The target is a Rieske domain-containing protein from Cytophagales.

Target sequence: MKTFTLGQSREQVMALIPDRGIKLVQLGTVKICVSRLGNEFFAFETLCPHQKTPLHQGQVTGLAEVICPLHHFRFDLHTGQVRSGNCAELKVYKNLLCEEGLQIFI

Starting nanobody, numbered sequentially rather than by an antibody scheme: QLQLVESGGGLVQAGGSLRLSCTASGSTDDIGWFRQGPGKEREFVAVINVEINIPYYVDSVKGRFTISRDNAKNTLYLQMNSLKSEDTAVYYCAASPDDDFGDFKYWGKGTRVTVSS

Backbone model:
Amino acid sequence: MKTFTLGQSREQVMALIPDRGIKLVQLGTVKICVSRLGNEFFAFETLCPHQKTPLHQGQVTGLAEVICPLHHFRFDLHTGQVRSGNCAELKVYKNLLCEEGLQIFI
Amino acid sequence: QLQLVESGGGLVQAGGSLRLSCTASGSTDDIGWFRQGPGKEREFVAVINVEINIPYYVDSVKGRFTISRDNAKNTLYLQMNSLKSEDTAVYYCAASPDDDFGDFKYWGKGTRVTVSS
Repeated sequence: MKTFTLGQSREQVMALIPDRGIKLVQLGTVKICVSRLGNEFFAFETLCPHQKTPLHQGQVTGLAEVICPLHHFRFDLHTGQVRSGNCAELKVYKNLLCEEGLQIFI
Repeated sequence: QLQLVESGGGLVQAGGSLRLSCTASGSTDDIGWFRQGPGKEREFVAVINVEINIPYYVDSVKGRFTISRDNAKNTLYLQMNSLKSEDTAVYYCAASPDDDFGDFKYWGKGTRVTVSS
């Protein structure tokens, strides 16, 4: 497990990741998706488990789900569980918003 | 075909500063710096993320190095302060085109930085 820190402060990270936005983020040699719903952040793999569609092109719902833009499969952002669709679970990464930025554990 | 050309390397005493530049022949997505010290494997140093325009650094250079970009000039900079002998390396500019895996496919030829004690 490796720890990455996005940004330099809580306030900066809140500004960088719009509410219900999904951003594709390069953390060293690793690329992931980061999204936000209100004050909660989510980190997850970049490609939909079904057919490898880039998830940063999808949508985040008010129920903390990401919707793949191709076939509209829905994944729980806390657990990665499939809420709609028939495929493998989404790989999600733990995170912690700190004064120093958003910590992501991969 | 994207081309990357580094410059600004040289000899500097420990505690000193040096600024590296990387000029790209066109627009880039994520772009950053790697380095390879004598007898060592190439390692990541810093990158600028295109979508959010903030940097990510390897822990050993945080607070000492600053990466920045001038999009109008297609130029990436690495300001290196408080240099240590461990920072001696060939520094490479690298770019990751718009893809999903963080692969750095375009590389410059490198610029040598030597930090003397």

Every structure and outcome here reflects a computed view of the interface, not a laboratory measurement.

The first step changes the binder's glutamate 51 to isoleucine. The glutamate rests against target Leu24 and hydrogen-bonds to its backbone. Against the starting design, the variant is predicted to bind worse, so Glu51 stays. The isoleucine cannot be placed reliably, which leaves the loss of that hydrogen bond as only a possible explanation.

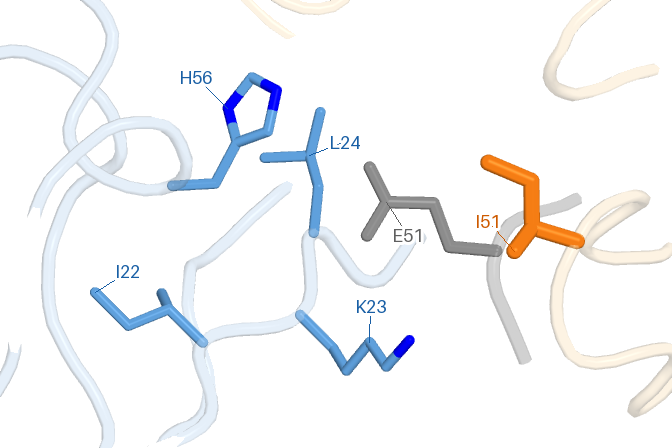
Glutamate 51 to isoleucine near target Lys23 and Leu24, with the old side chain gray, the new one orange and target residues blue. The close-ups each come from a single predicted structure, whose polar contacts are dashed; the text counts only contacts that most of the models share.

The next step changes aspartate 30 to asparagine and phenylalanine 101 to methionine. Asp30 contacts target Gln26 and forms a salt bridge with Lys31, while Phe101 lies against target Leu47. This variant is kept, with better predicted binding. Asn30 trades the salt bridge for a hydrogen bond to Gln26, and Met101 only grazes the target. Pairing two amides may help, though either substitution could be responsible.

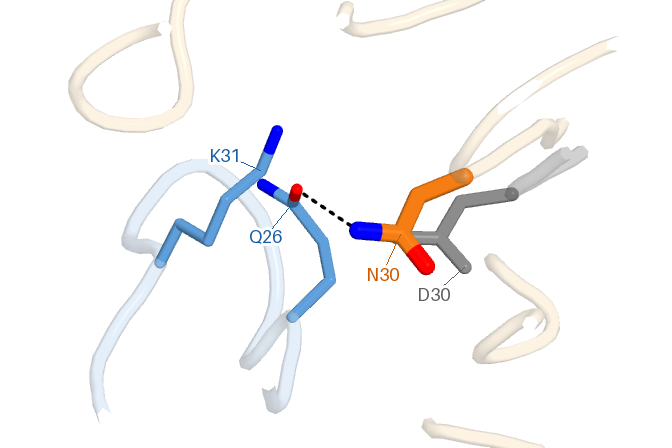
Aspartate 30 to asparagine, with target Gln26 and Lys31.

Tyrosine 56 to valine comes with aspartate 100 to glutamate. Tyr56 covers target Phe4, Leu27 and Gly28, whereas Asp100 hardly reaches Lys31 and Thr46. Modelled binding seems stronger than for the best design so far, and both substitutions carry forward. Val56 retains the hydrophobic contacts with Phe4 and Leu27, and the longer Glu100 reaches target Leu24, Thr46, Leu47, Pro54 and His56. Either the compact valine or the added reach might explain the gain.

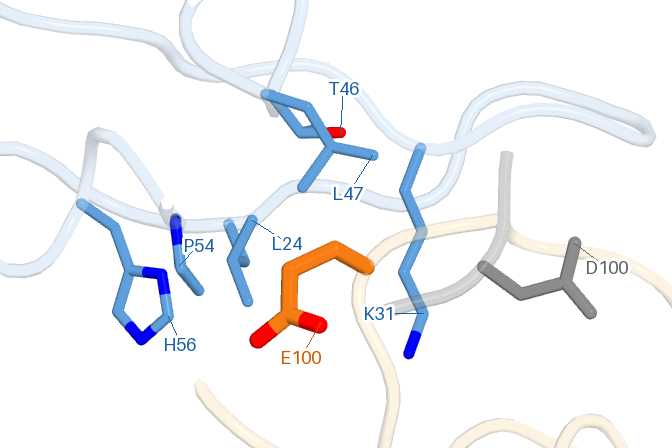
Aspartate 100 to glutamate, with target Leu24, Thr46, Leu47, Pro54 and His56.

Next come asparagine 30 to tyrosine and glycine 102 to alanine. Both old residues hydrogen-bond to target Gln26, the glycine through its backbone. There is reason to expect much weaker binding, and the pair is dropped. Tyr30 bonds to the backbone of target Leu24 instead, Ala102 makes only glancing contact, and binder Asn49 also lets go of Gln26. Losing three hydrogen bonds to one residue probably outweighs the gains elsewhere.

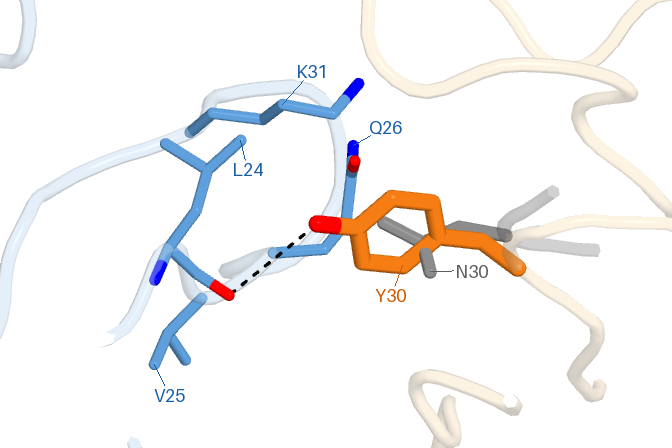
Asparagine 30 to tyrosine, with target Leu24, Gln26 and Lys31.

Another step changes asparagine 30 to tryptophan and asparagine 49 to glutamine. Both asparagines hydrogen-bond to target Gln26, and Asn49 also touches Val25. Binding is expected to fall sharply relative to the best design so far, so neither is kept. With no dependable placement for the new residues, crowding by larger side chains is only a guess.

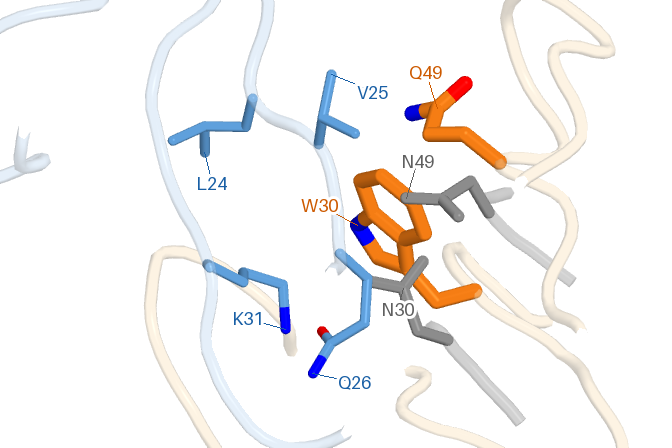
Asparagine 30 to tryptophan and asparagine 49 to glutamine, with target Val25 and Gln26.

In the binder's third binding loop, aspartate 98 to serine accompanies aspartate 99 to tyrosine. Asp98 skims target Lys31, and the Asp99 backbone hydrogen-bonds to it. The prediction is far worse than for the best design so far, and both aspartates stay. Tyr99 keeps that bond and adds one to target Leu24, but binder Pro97 and Glu100 lose backbone bonds to the target. A shifted loop, or less negative charge near the lysine, may be the cost.

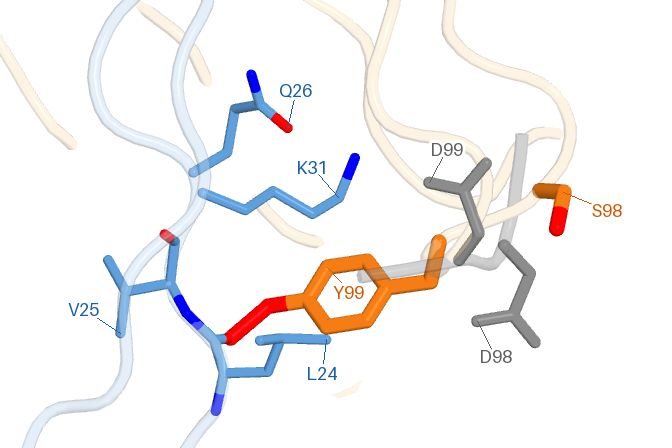
Aspartate 98 to serine and aspartate 99 to tyrosine, with target Leu24 and Lys31.

The following step changes isoleucine 54 to leucine and methionine 101 to glycine. Ile54 sits against target Leu6 and Leu16, while Met101 merely brushes the surface. The variant is predicted to bind better and becomes the best design so far. Leu54 additionally reaches target Val25, binder Pro55 gains a backbone hydrogen bond with Gly7, and Val56 meets target Leu6. Leucine's branching may suit this hydrophobic patch, although glycine's flexibility could also contribute.

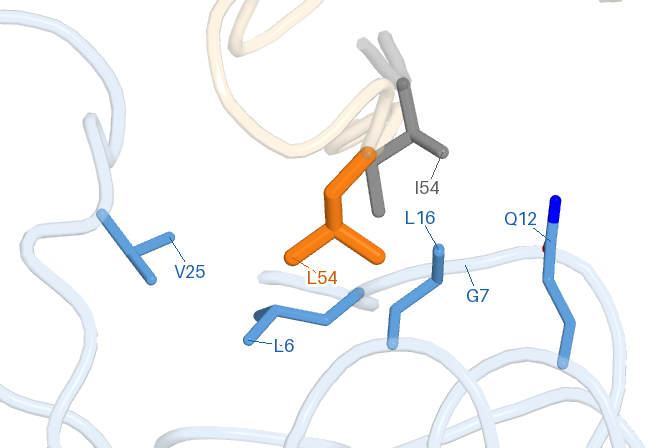
Isoleucine 54 to leucine, with target Leu6, Leu16 and Val25.

Leucine 54 to tyrosine is then paired with aspartate 98 to glutamate. Leu54 occupies that patch, and Asp98 lies at the fringe of target Lys31. Computed binding strength is far below that of the best design so far, so both are discarded. Tyr54 hydrogen-bonds to target Gln8 and Gln12 but leaves Leu6 and Val25, and binder Pro55 loses its backbone bond. Glu98 stays peripheral. The aromatic ring may be too large for the patch.

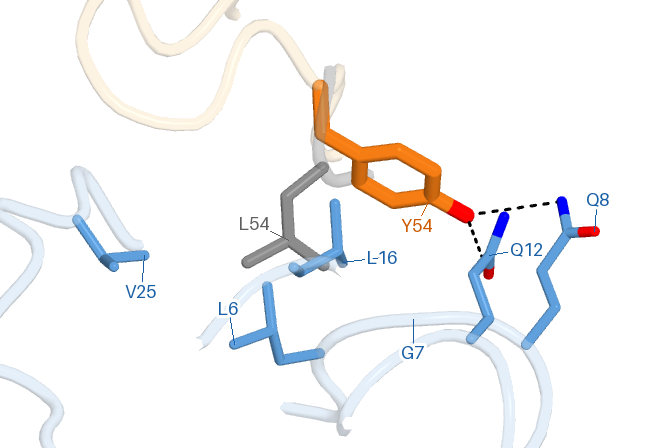
Leucine 54 to tyrosine, with target Leu6, Gln8, Gln12, Leu16 and Val25.

Asparagine 30 to aspartate restores the starting residue, replacing an amide that hydrogen-bonds to target Gln26. This substitution is expected to make binding much weaker, and Asn30 stays. The salt bridge with target Lys31 returns, but the Gln26 bond disappears, as does a backbone bond between binder Asp59 and target Thr3. Because the change comes alone, it suggests that this site prefers a neutral amide, which can donate a hydrogen bond as well as accept one.

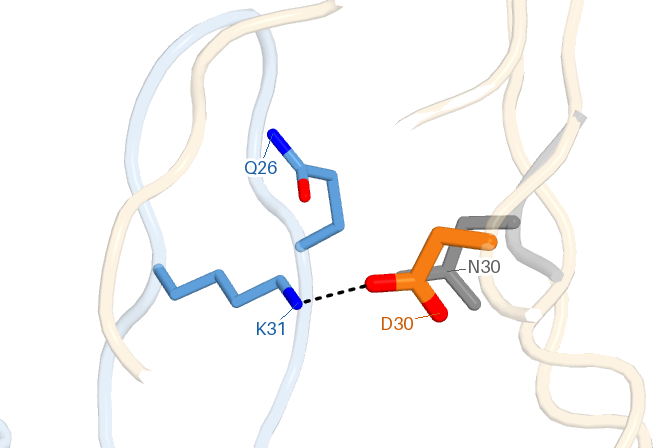
Asparagine 30 to aspartate, with target Gln26 and Lys31.

Next are asparagine 49 to aspartate and phenylalanine 104 to tryptophan. Asn49 touches target Val25 and bonds to the backbone of Gln26, a residue on which Phe104 also leans. Binding is expected to decrease relative to the best design so far, and the pair is set aside. Trp104 adds contacts with target Gly28 and Thr29, but Asp49 has no lasting partner and binder Asn30 loses Gln26. Those losses plausibly dominate.

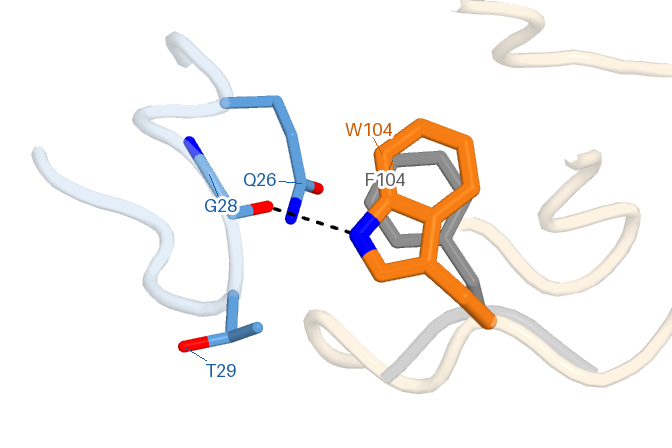
Phenylalanine 104 to tryptophan, with target Gln26, Gly28 and Thr29.

Glycine 101 to glutamate alters a residue that scarcely meets target Gln26 and Lys31. Compared with the best design so far, predicted binding is far worse, so the glycine remains. Glu101 only grazes Lys31, and the contacts do not explain the drop. Reduced flexibility or another charge in an already acidic loop might.

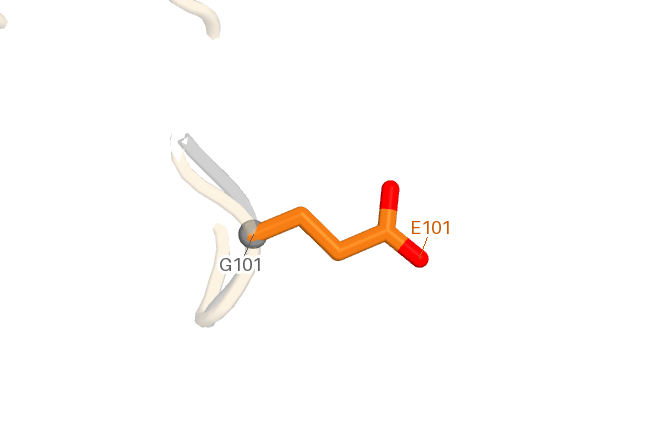
Glycine 101 to glutamate, with no target residue close enough to draw.

Asparagine 49 to aspartate now comes alone, again replacing the amide beside target Val25 and Gln26. The variant is dropped, with worse modelled binding. Asp49 makes only faint contact with target Leu24, and binder Asn30 again loses Gln26. Aspartate's side chain cannot donate a hydrogen bond to a backbone carbonyl, which likely explains the result.

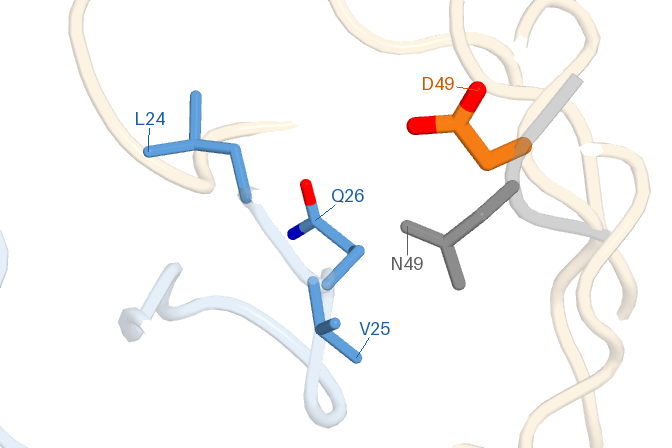
Asparagine 49 to aspartate, with target Leu24, Val25 and Gln26.

Asparagine 30 to tyrosine returns, this time with proline 97 to valine. Asn30 bonds to target Gln26, while Pro97 has no persistent contact. Predicted affinity seems lower than for the best design so far, and neither is retained. Tyr30 lies against Gln26 and Lys31 without a hydrogen bond, and Val97 finds no steady partner. Binder Asn49 loses Gln26, as it did with the earlier Tyr30, suggesting that the ring disturbs this network.

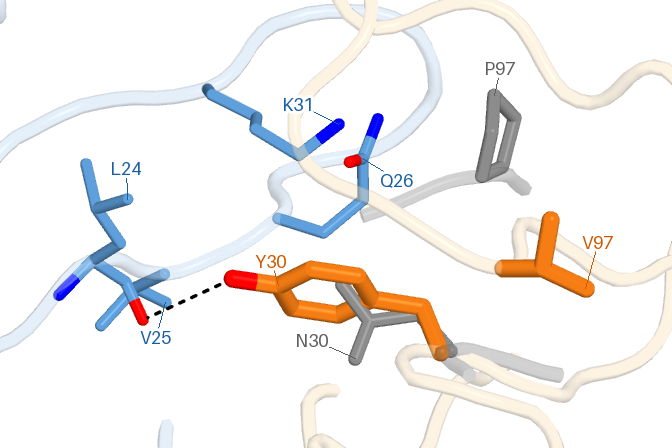
Asparagine 30 to tyrosine and proline 97 to valine, with target Gln26 and Lys31.

Valine 47 to tyrosine is combined with glycine 101 to alanine. Val47 rests on target Gln26, which Gly101 only skims. There is reason to expect far weaker binding, so both are left behind. Tyr47 still touches Gln26, but binder Asn30 loses it and Phe34 loses target Thr29. The ring may wedge the surfaces apart, or alanine may restrict the loop.

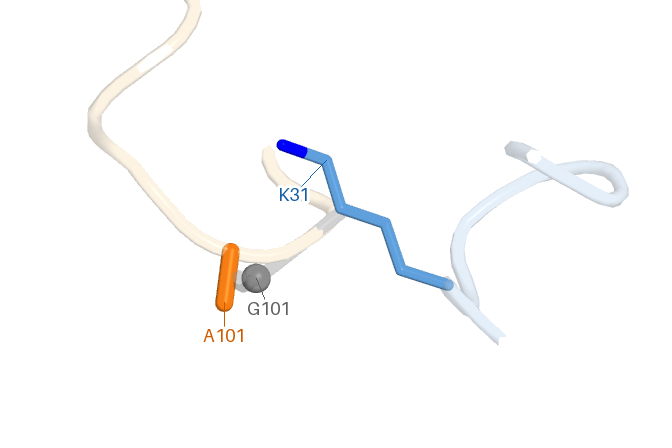
Glycine 101 to alanine, with target Lys31.

Proline 97 to aspartate changes a residue with no stable hold on the target. Binding is expected to increase over the best design so far, and the substitution is kept. Asp97 makes no steady contact either, so the contacts offer no explanation. A less constrained backbone or longer-range attraction to target Lys31 is possible.

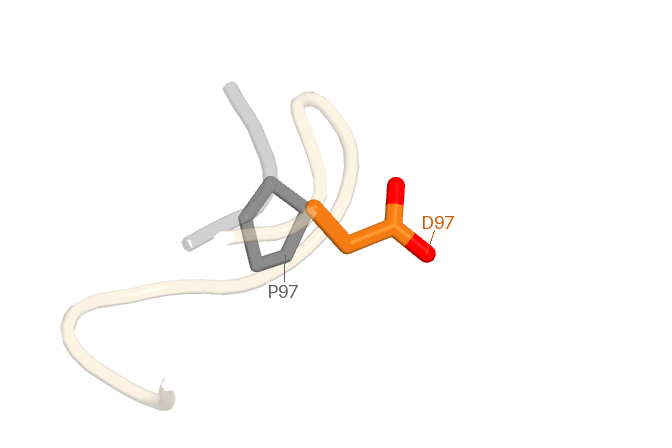
Proline 97 to aspartate, with no target residue close enough to draw.

Asparagine 49 to threonine is tried with glutamate 100 to aspartate. Asn49 lies against target Val25 and Gln26, while binder Glu100 by now only brushes Lys31. The computed result is far worse than for the best design so far, and both are rejected. Thr49 keeps the bond to the Gln26 backbone but loses the packing, and Asp100 remains marginal. The hydrogen bond alone may be insufficient, though the two effects cannot be separated.

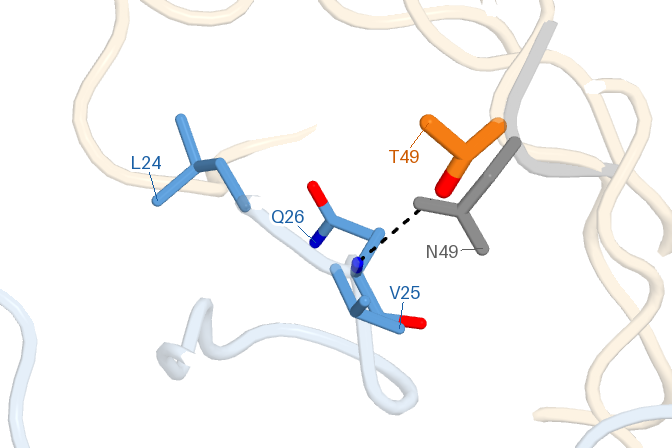
Asparagine 49 to threonine, with target Leu24, Val25 and Gln26.

The best design overall carries Asn30, Leu54, Val56, Asp97, Glu100 and Gly101. It has a confidently modelled interface and is predicted to bind far better than the start.

Final sequence: QLQLVESGGGLVQAGGSLRLSCTASGSTDNIGWFRQGPGKEREFVAVINVEINLPVYVDSVKGRFTISRDNAKNTLYLQMNSLKSEDTAVYYCAASDDDEGGDFKYWGKGTRVTVSS

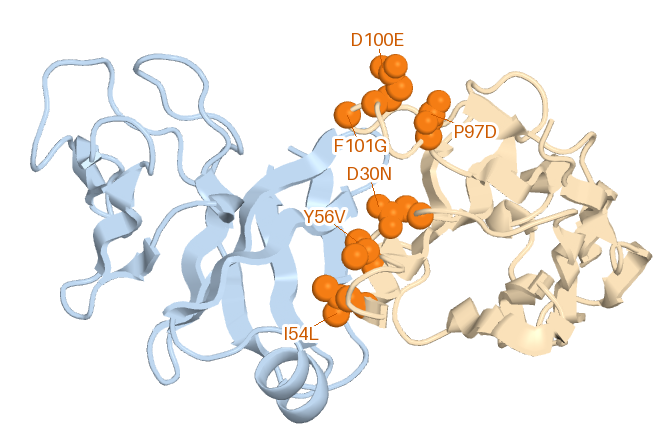
The final complex, with the target pale blue, the binder pale orange and side chains that differ from the start as orange spheres.

The predictions favor a binder that surrounds target Gln26. Neutral asparagines at binder positions 30 and 49 and the Gly102 backbone supply hydrogen bonds, while Val47 and Phe104 supply packing. They also favor modest aliphatic side chains, Leu54 and Val56, against target Phe4, Leu6, Leu16, Val25 and Leu27, with binder Phe44 also on Phe4. Alongside, binder Pro55, Tyr57 and Asp59 pair backbone to backbone with target Gly7, Thr5 and Thr3. In the third binding loop, aspartate at 97 and glycine at 101 are preferred despite little direct contact.

The predictions argue against aspartate at binder positions 30 or 49 and glutamate at 101. Large aromatic residues at 30, 47 and 54 also look unfavorable, although each is tested only beside another substitution. New hydrogen bonds elsewhere do not appear to repay disruption of the Gln26 network or the hydrophobic patch.